The target was a GIY-YIG domain-containing protein from Cyanophyceae.

Target sequence: MDLIETEASRLLEIFATTSFLDCHPLTREFLTVPARPGIYGFRHMDEELLYIGKAGDIRQRLRGGHKALGWAFIDRLDPDAVRIVAVVLGYQAWLQSLEIEARMIQTVRPRYNSRIRQLE

Starting minibinder sequence: SLKEKFSSMSFKERREFTKESLIKEERELLEAGLEEDDEAAVSEEAKELNRLGYDVWTDTMKQELAEEQQ

Here is the predicted structure of the unmutated complex.
Amino acid sequence: MDLIETEASRLLEIFATTSFLDCHPLTREFLTVPARPGIYGFRHMDEELLYIGKAGDIRQRLRGGHKALGWAFIDRLDPDAVRIVAVVLGYQAWLQSLEIEARMIQTVRPRYNSRIRQLE
Amino acid sequence: SLKEKFSSMSFKERREFTKESLIKEERELLEAGLEEDDEAAVSEEAKELNRLGYDVWTDTMKQELAEEQQ
Repeated sequence: MDLIETEASRLLEIFATTSFLDCHPLTREFLTVPARPGIYGFRHMDEELLYIGKAGDIRQRLRGGHKALGWAFIDRLDPDAVRIVAVVLGYQAWLQSLEIEARMIQTVRPRYNSRIRQLE
Repeated sequence: SLKEKFSSMSFKERREFTKESLIKEERELLEAGLEEDDEAAVSEEAKELNRLGYDVWTDTMKQELAEEQQ
């Protein structure tokens, strides 16, 4: 298993096994979410992983308006049933984060990463 | 302004307006060959709309869901 696949599998394990109650709640300022580089996901209470993304500053990315939370609004999800899981990446893993994220998305195919195809 | 326009809409109208914006942005990114989750590729207007929708969603959705469940 190559290094990208190993990291993608590790992060997906964290995203799947983190208890929903331990994930970050949706708030106005996202202050519990690290303002650090890493990979994050939106988790539903039913265990579904709705979205996978990466950012150089995860808190700022969420505060800036996010398309996946827009789709959750459109789909009438309960905002108390959606939370955030985030993993800060060190420098070396961050350099590979585009490829790691792509592998994670390919594995899970979260519903909000590409909504137009799902509306067909 | 976008905030004023959005504030004048009903809850249903806000959802449809947000949906149209999200579909337009995703289509434009795909046509340009850009990453859909790349914050720099998303227009500032689309980001502002998503922020406005988030505030409505988190503040009002439980009431709207309860009314629809009746």

All structures here were predicted by computer, and the outcomes came from scoring their binding interfaces, not from measurement.

## Mutant 1: W57→M

Swapping W57→M in helix 3 of the binder gave a mutant inferior to the starting design by the score. The tryptophan had rested against target L26, L69, A72, F73, L77, P79 and V82 and hydrogen-bonded to the backbone of L77. Methionine kept A72, F73, L77 and P79 but lost the rest, including the hydrogen bond. A thin, flexible chain probably filled this hydrophobic pocket less well than a flat ring.

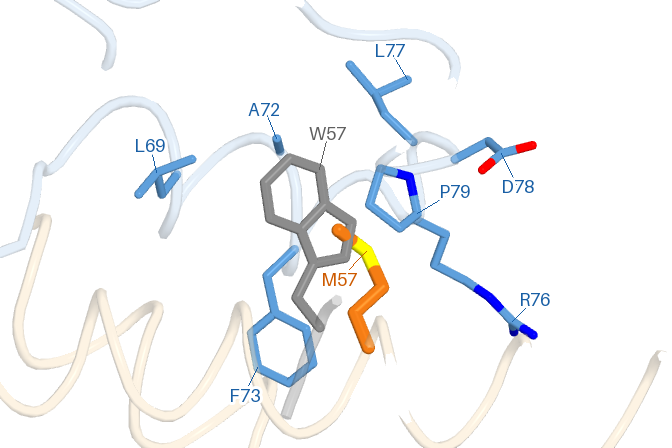
W57→M beside target A72, F73, L77 and P79, with the old side chain in gray, the new one in orange and target residues in blue. Each close-up shows one of several predicted models, with close polar atoms joined by dashes; the text goes by what most predictions agree on, which may be fewer bonds.

## Mutant 2: E68→D

E68→D, near the end of binder helix 3, left the score essentially unchanged. The glutamate had only grazed target R76, whereas the shorter aspartate formed a salt bridge with it. The new pairing brought no clear benefit, and the starting design was retained.

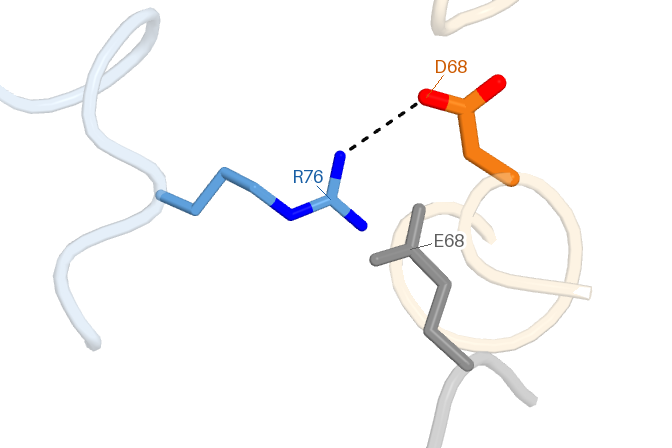
E68→D beside target R76, with the old binder overlaid on the new pose.

## Mutant 3: Y54→L

With Y54→L in helix 3, the binder was inferior by the score. The tyrosine had lain across target L26, T27, F30 and L69, with a hydrogen bond to the backbone of T27. Leucine reached only F30 and L69, which suggested that hydrophobicity without reach was not enough. A new salt bridge from binder D55 to target R28 did not make up the difference.

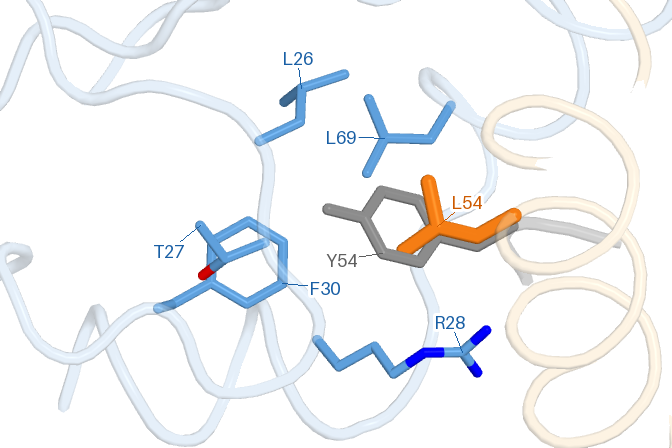
Y54→L among target L26, T27, R28, F30 and L69.

## Mutant 4: W57→Y

The binder swap W57→Y was superior by the score, and this mutant became the best design so far. Tyrosine preserved the contacts with target A72, F73, L77 and P79 and the hydrogen bond to the L77 backbone. Elsewhere, binder R15 replaced binder L22 against target I74.

Like methionine, tyrosine gave up target L26, L69 and V82, so those contacts appeared dispensable. An aromatic ring seemed to matter more, although the contacts did not show why tyrosine outscored tryptophan.

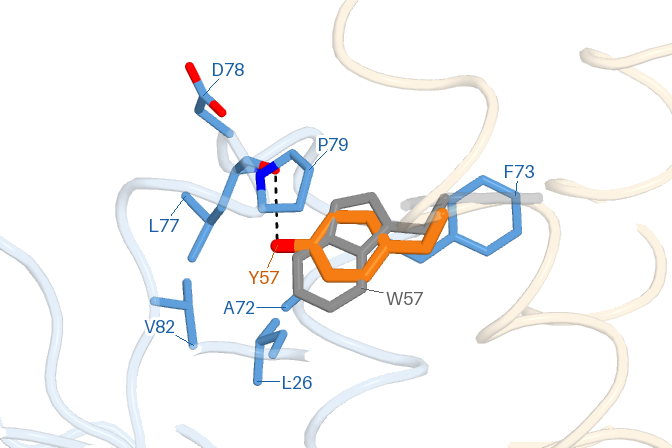
W57→Y with target L26, A72, F73, L77, P79 and V82.

## Mutant 5: E36→R

Added to the Y57 design, E36→R in the loop between binder helices 2 and 3 was far inferior by the score. In the parent model the glutamate had merely brushed target E101, and the arginine was similarly marginal against target Y51. Binder E26 gained a salt bridge with target K67. The charge reversal may have unsettled the loop in this sequence, but such faint contacts did not explain so large a drop.

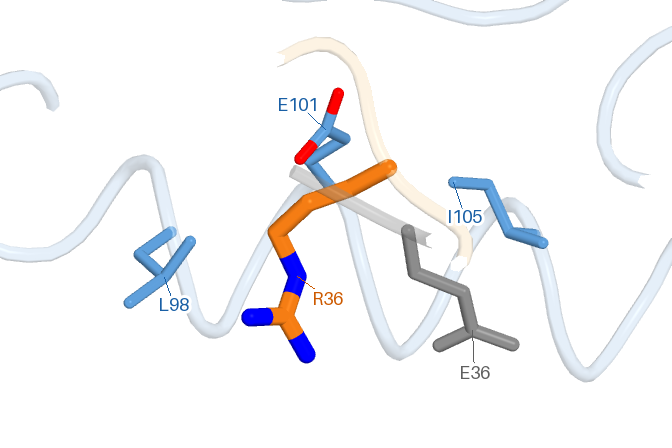
E36→R with target L98, E101 and I105.

## Mutant 6: T18→F

T18→F, in binder helix 2, scored as inferior to the best design so far. Threonine had sat against target F73 and I74, while phenylalanine touched G70 and F73 and left I74. Further along the helix, binder E25 and E26 gained contacts with target K67, and E26 also met target W71. The ring may have been too bulky for a spot where the helix already lay close to the target.

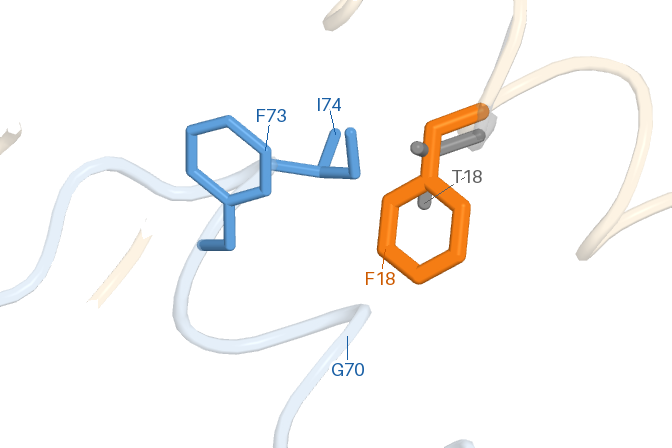
T18→F next to target G70, F73 and I74.

## Mutant 7: G53→A

The mutant carrying G53→A in binder helix 3 was superior by the score, and A53 was carried forward with Y57. Glycine had hardly reached target F73, but the alanine methyl group settled against it. Binder R14 also gained contact with target F73, binder R15 hydrogen-bonded to that residue's backbone, and binder L22 took over from R15 in packing against target I74. Alanine probably filled a small gap, and its greater preference for helices may have helped too.

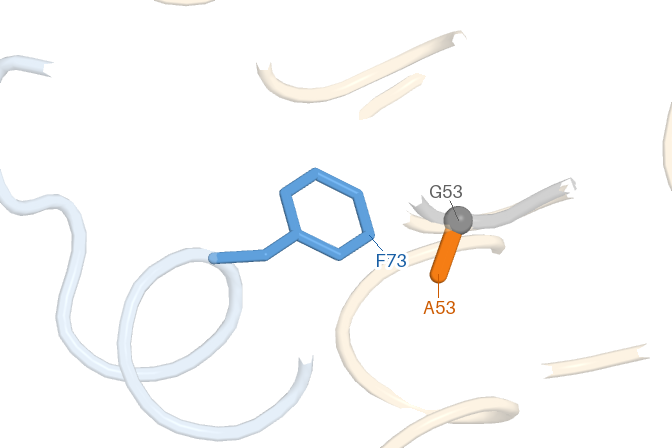
G53→A beside target F73.

## Mutant 8: Y54→L

Repeated in the binder with A53 and Y57, Y54→L was again inferior by the score. Leucine once more held target F30 and L69 while losing L26, T27 and the backbone hydrogen bond. Seeing the same loss in two backgrounds strengthened the inference that this position needed to extend as far as the target loop holding L26 and T27.

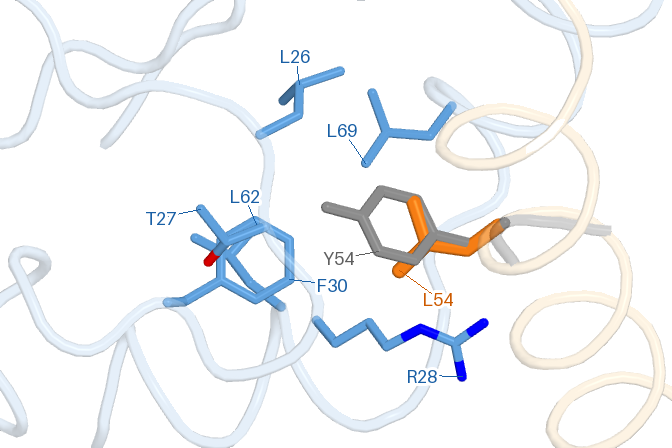
Y54→L with target L26, T27, F30, L62 and L69.

## Mutant 9: Y57→Q

By the score, the binder swap Y57→Q was far inferior to the best design so far. Glutamine touched only target F73, abandoning A72, L77, P79 and the hydrogen bond to L77. Helix 2 was affected as well: binder F11 left target F73, and binder R15 lost its hydrogen bond to target I74. Binder E64 gained a salt bridge with target R76. Although glutamine can donate hydrogen bonds, its polar, flexible side chain was apparently a poor substitute for a ring in this pocket.

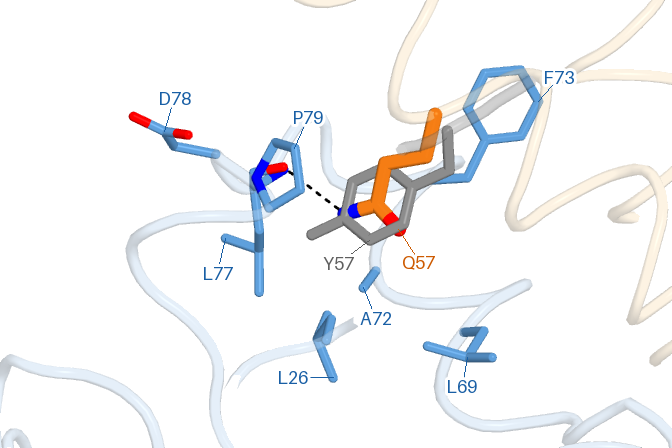
Y57→Q among target A72, F73, L77 and P79.

## Mutant 10: E68→D

In the binder with A53 and Y57, E68→D scored about level with its parent and was not adopted. Here the glutamate already formed a salt bridge with target R76, and aspartate did the same. The length of the acidic side chain seemed to matter little, perhaps because the long arginine could adjust to either.

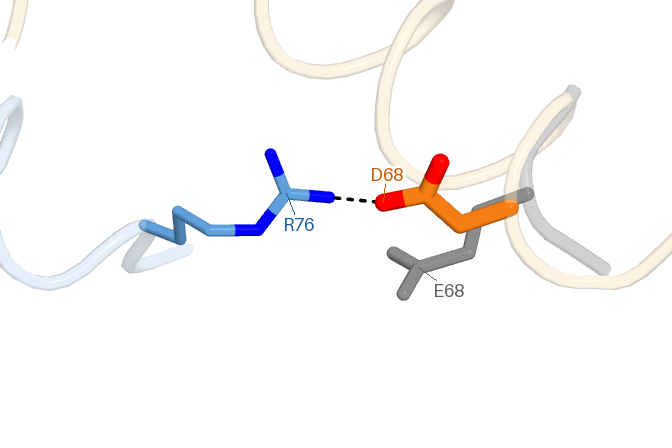
E68→D next to target R76.

## Mutant 11: T18→F and D55→Y

Combining T18→F in binder helix 2 with D55→Y in helix 3 produced a far inferior score. Phenylalanine kept the threonine's contacts with target F73 and I74 and added G70. At binder position 55, a salt bridge with target R28 gave way to a glancing tyrosine contact. Losing that charge pair may have compounded crowding at position 18, but D55→Y was never tried alone, so its share remained uncertain.

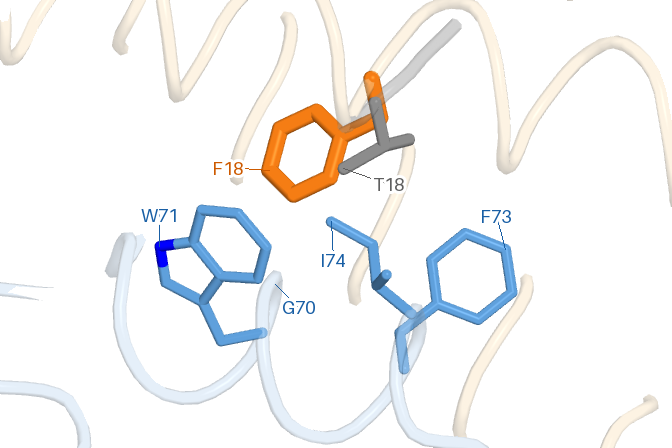
T18→F with target G70, W71, F73 and I74.

## Mutant 12: L22→N and Y54→F

Together, L22→N in binder helix 2 and Y54→F in helix 3 made no real difference to the score, and neither was kept. Asparagine stayed against target K67 and W71, trading contacts with G70 and I74 for a hydrogen bond to the K67 backbone. Phenylalanine lost the tyrosine's hydrogen bond but still covered target L26, T27, F30 and L69. Set beside the leucine mutants, this suggested that the ring mattered more than the hydroxyl, though the paired swaps could have offset each other.

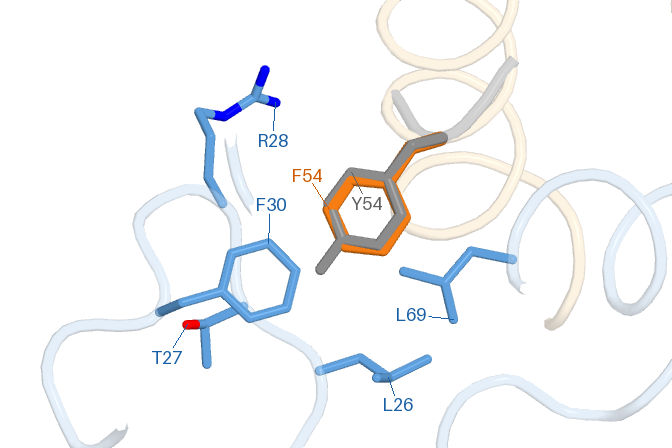
Y54→F among target L26, T27, R28, F30 and L69.

## Mutant 13: E68→A

Trimming the binder side chain with E68→A made the design inferior by the score. The salt bridge with target R76 disappeared, and alanine found no lasting partner. Some distant contacts went too, including binder L30 with target I116 and binder D55 with target R28. Since aspartate had been tolerated, the negative charge was probably the useful feature here.

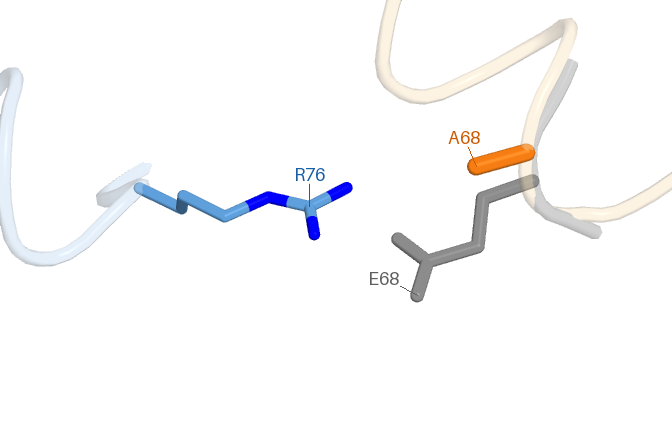
E68→A beside target R76.

## Mutant 14: R14→N

R14→N in binder helix 2 was neither superior nor inferior by the score, so arginine stayed. Both side chains leaned on target F73, and the only contact lost elsewhere was that of binder L30 with target I116. The position did not appear to need the charge or the full length of arginine.

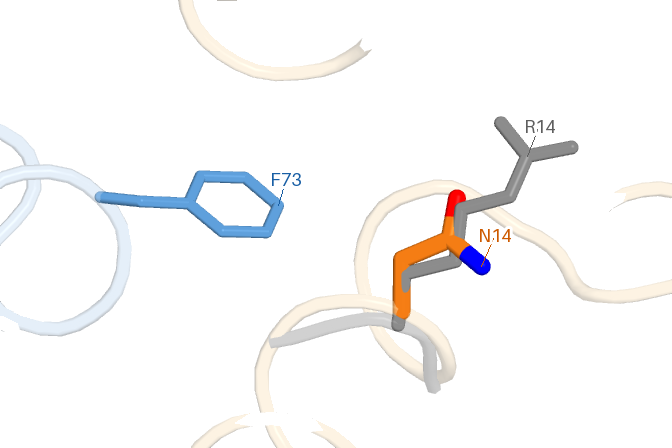
R14→N next to target F73.

## Mutant 15: Y54→A and L65→R

A mutant with both Y54→A and L65→R in binder helix 3 came out inferior by the score. Alanine retained only target L69 from the patch that tyrosine had covered. At binder position 65, leucine had rested on target R76 and D78, and arginine formed a salt bridge with D78 instead. Contacts from helix 2 to target F73 and I74 also shifted. Removal of the ring was a plausible cause, given the Y54→L results, but the effects of the two swaps could not be separated.

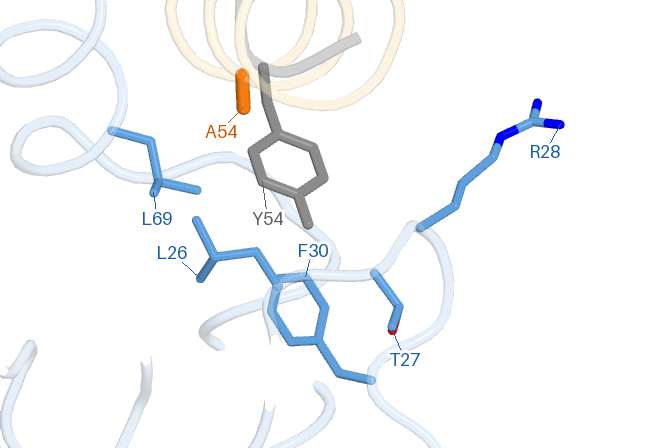
Y54→A with target L26, T27, R28, F30 and L69.

## Mutant 16: E26→D and E36→R

Pairing E26→D in binder helix 2 with E36→R in the loop gave a score comparable to the best design so far, which stayed in place. Aspartate kept the hydrogen bonds to the backbone of target R115 and I116, let go of S114, and gained a salt bridge with K67 and a hydrogen bond to W71. Binder E36 had engaged target K67 and S114 in this parent, whereas arginine lay against target L98.

Binder D26 may have compensated by taking over target K67. However, binder E26 had made such a bridge in mutant 5, which was far inferior, so that alone could not explain why E36→R was tolerated here.

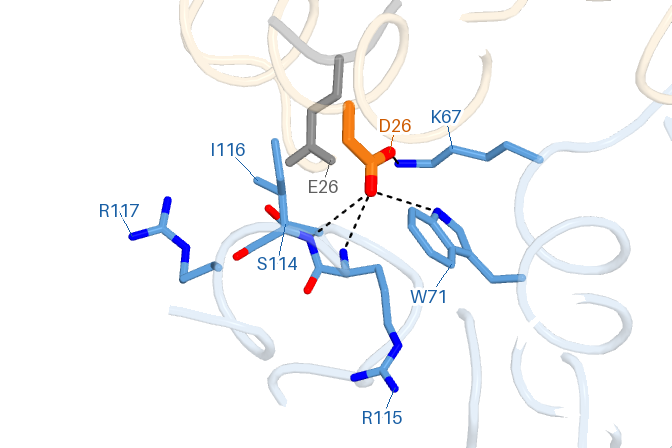
E26→D among target K67, W71, S114, R115 and I116.

## Mutant 17: Y57→F and Q63→E

The score held roughly steady with Y57→F and Q63→E, both in binder helix 3, and the pair was not carried forward. Phenylalanine could not hydrogen-bond to target L77, but it kept the packing against A72, F73, L77 and P79 and added L26 and D78. Binder position 63 had no stable contact with the target before or after. The result fitted the idea that the ring at position 57 did most of the work.

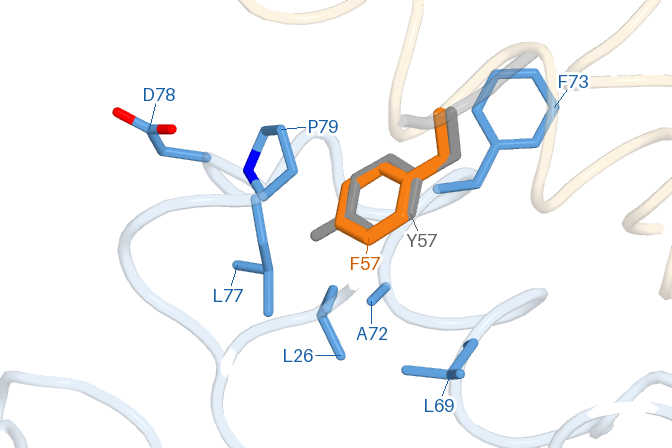
Y57→F with target L26, A72, F73, L77, D78 and P79.

## Mutant 18: E68→Y

The binder with E68→Y was inferior to the best design so far by the score. Tyrosine lost the salt bridge with target R76 and made no consistent contact in its place. Binder L22 and L30 also came away from target I74 and I116, respectively. A large neutral residue thus fared like a small one, again pointing to charge as the requirement.

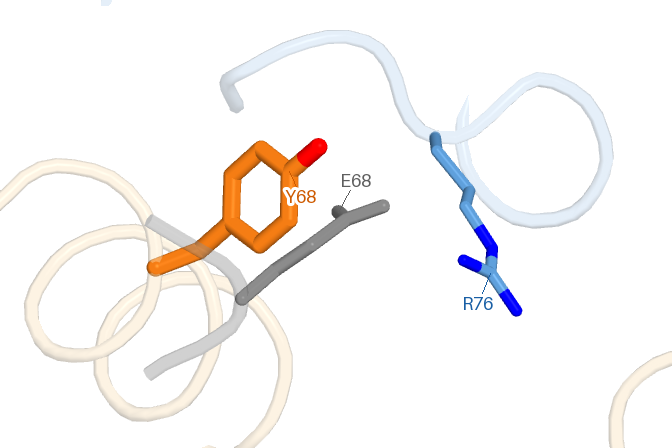
E68→Y beside target R76.

## Mutant 19: E35→D and E36→P

The adjacent binder loop swaps E35→D and E36→P were together superior by the score, and both were kept. Binder E35 had lacked a regular partner, but aspartate lay against target R117 and formed a salt bridge with it. Proline stayed on target S114 while giving up the glutamate's hydrogen bond there and its salt bridge with target K67. Binder D37 picked up that salt bridge and also hydrogen-bonded to target N113.

Proline restricts the backbone and may have held the loop in a shape that presented both flanking aspartates to the target. Neither swap was tested alone, so the credit belonged to the pair.

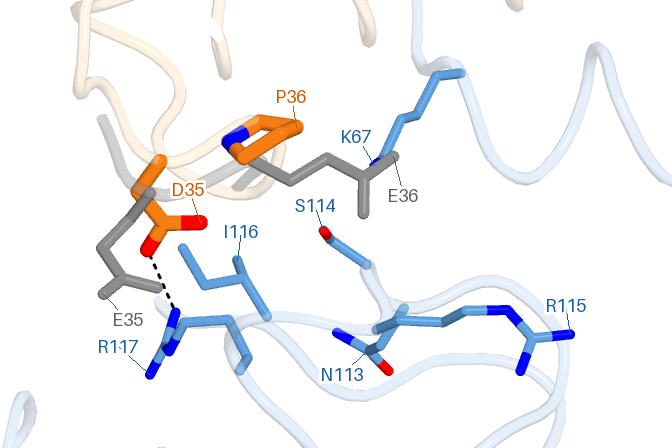
E35→D and E36→P with target K67, N113, S114 and R117.

## Final design

Mutant 19 was the best overall, carrying E35→D, E36→P, G53→A and W57→Y. It was far superior to the starting design by the score, and its interface was predicted with confidence.

Final sequence: SLKEKFSSMSFKERREFTKESLIKEERELLEAGLDPDDEAAVSEEAKELNRLAYDVYTDTMKQELAEEQQ

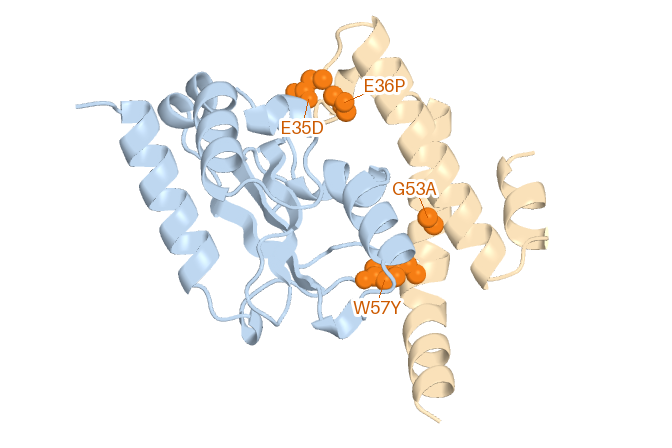
The whole final complex, with the target in pale blue, the binder in pale orange and side chains that differ from the start as orange spheres.

## What the target wanted from a binder

The predictions favored a binder that enclosed target F73 between two helices, using F11, R14, R15 and T18 from helix 2 and A53, V56, Y57 and M61 from helix 3. Alanine was preferred to glycine at binder position 53. Position 57 called for an aromatic ring against target A72, F73, L77 and P79, with tyrosine ahead of tryptophan. Binder position 54 called for a ring that reached target L26 and T27. Phenylalanine appeared acceptable at both, though only in paired swaps.

Around this core, the models favored acidic binder residues facing basic target residues: glutamate or aspartate at position 68 for target R76, and a D35, P36, D37 loop for target R117 and K67. The binder swaps they argued against were non-aromatic residues at 54 or 57, a bulky ring at 18 (especially alongside D55→Y), neutral residues at 68, and E36→R on its own.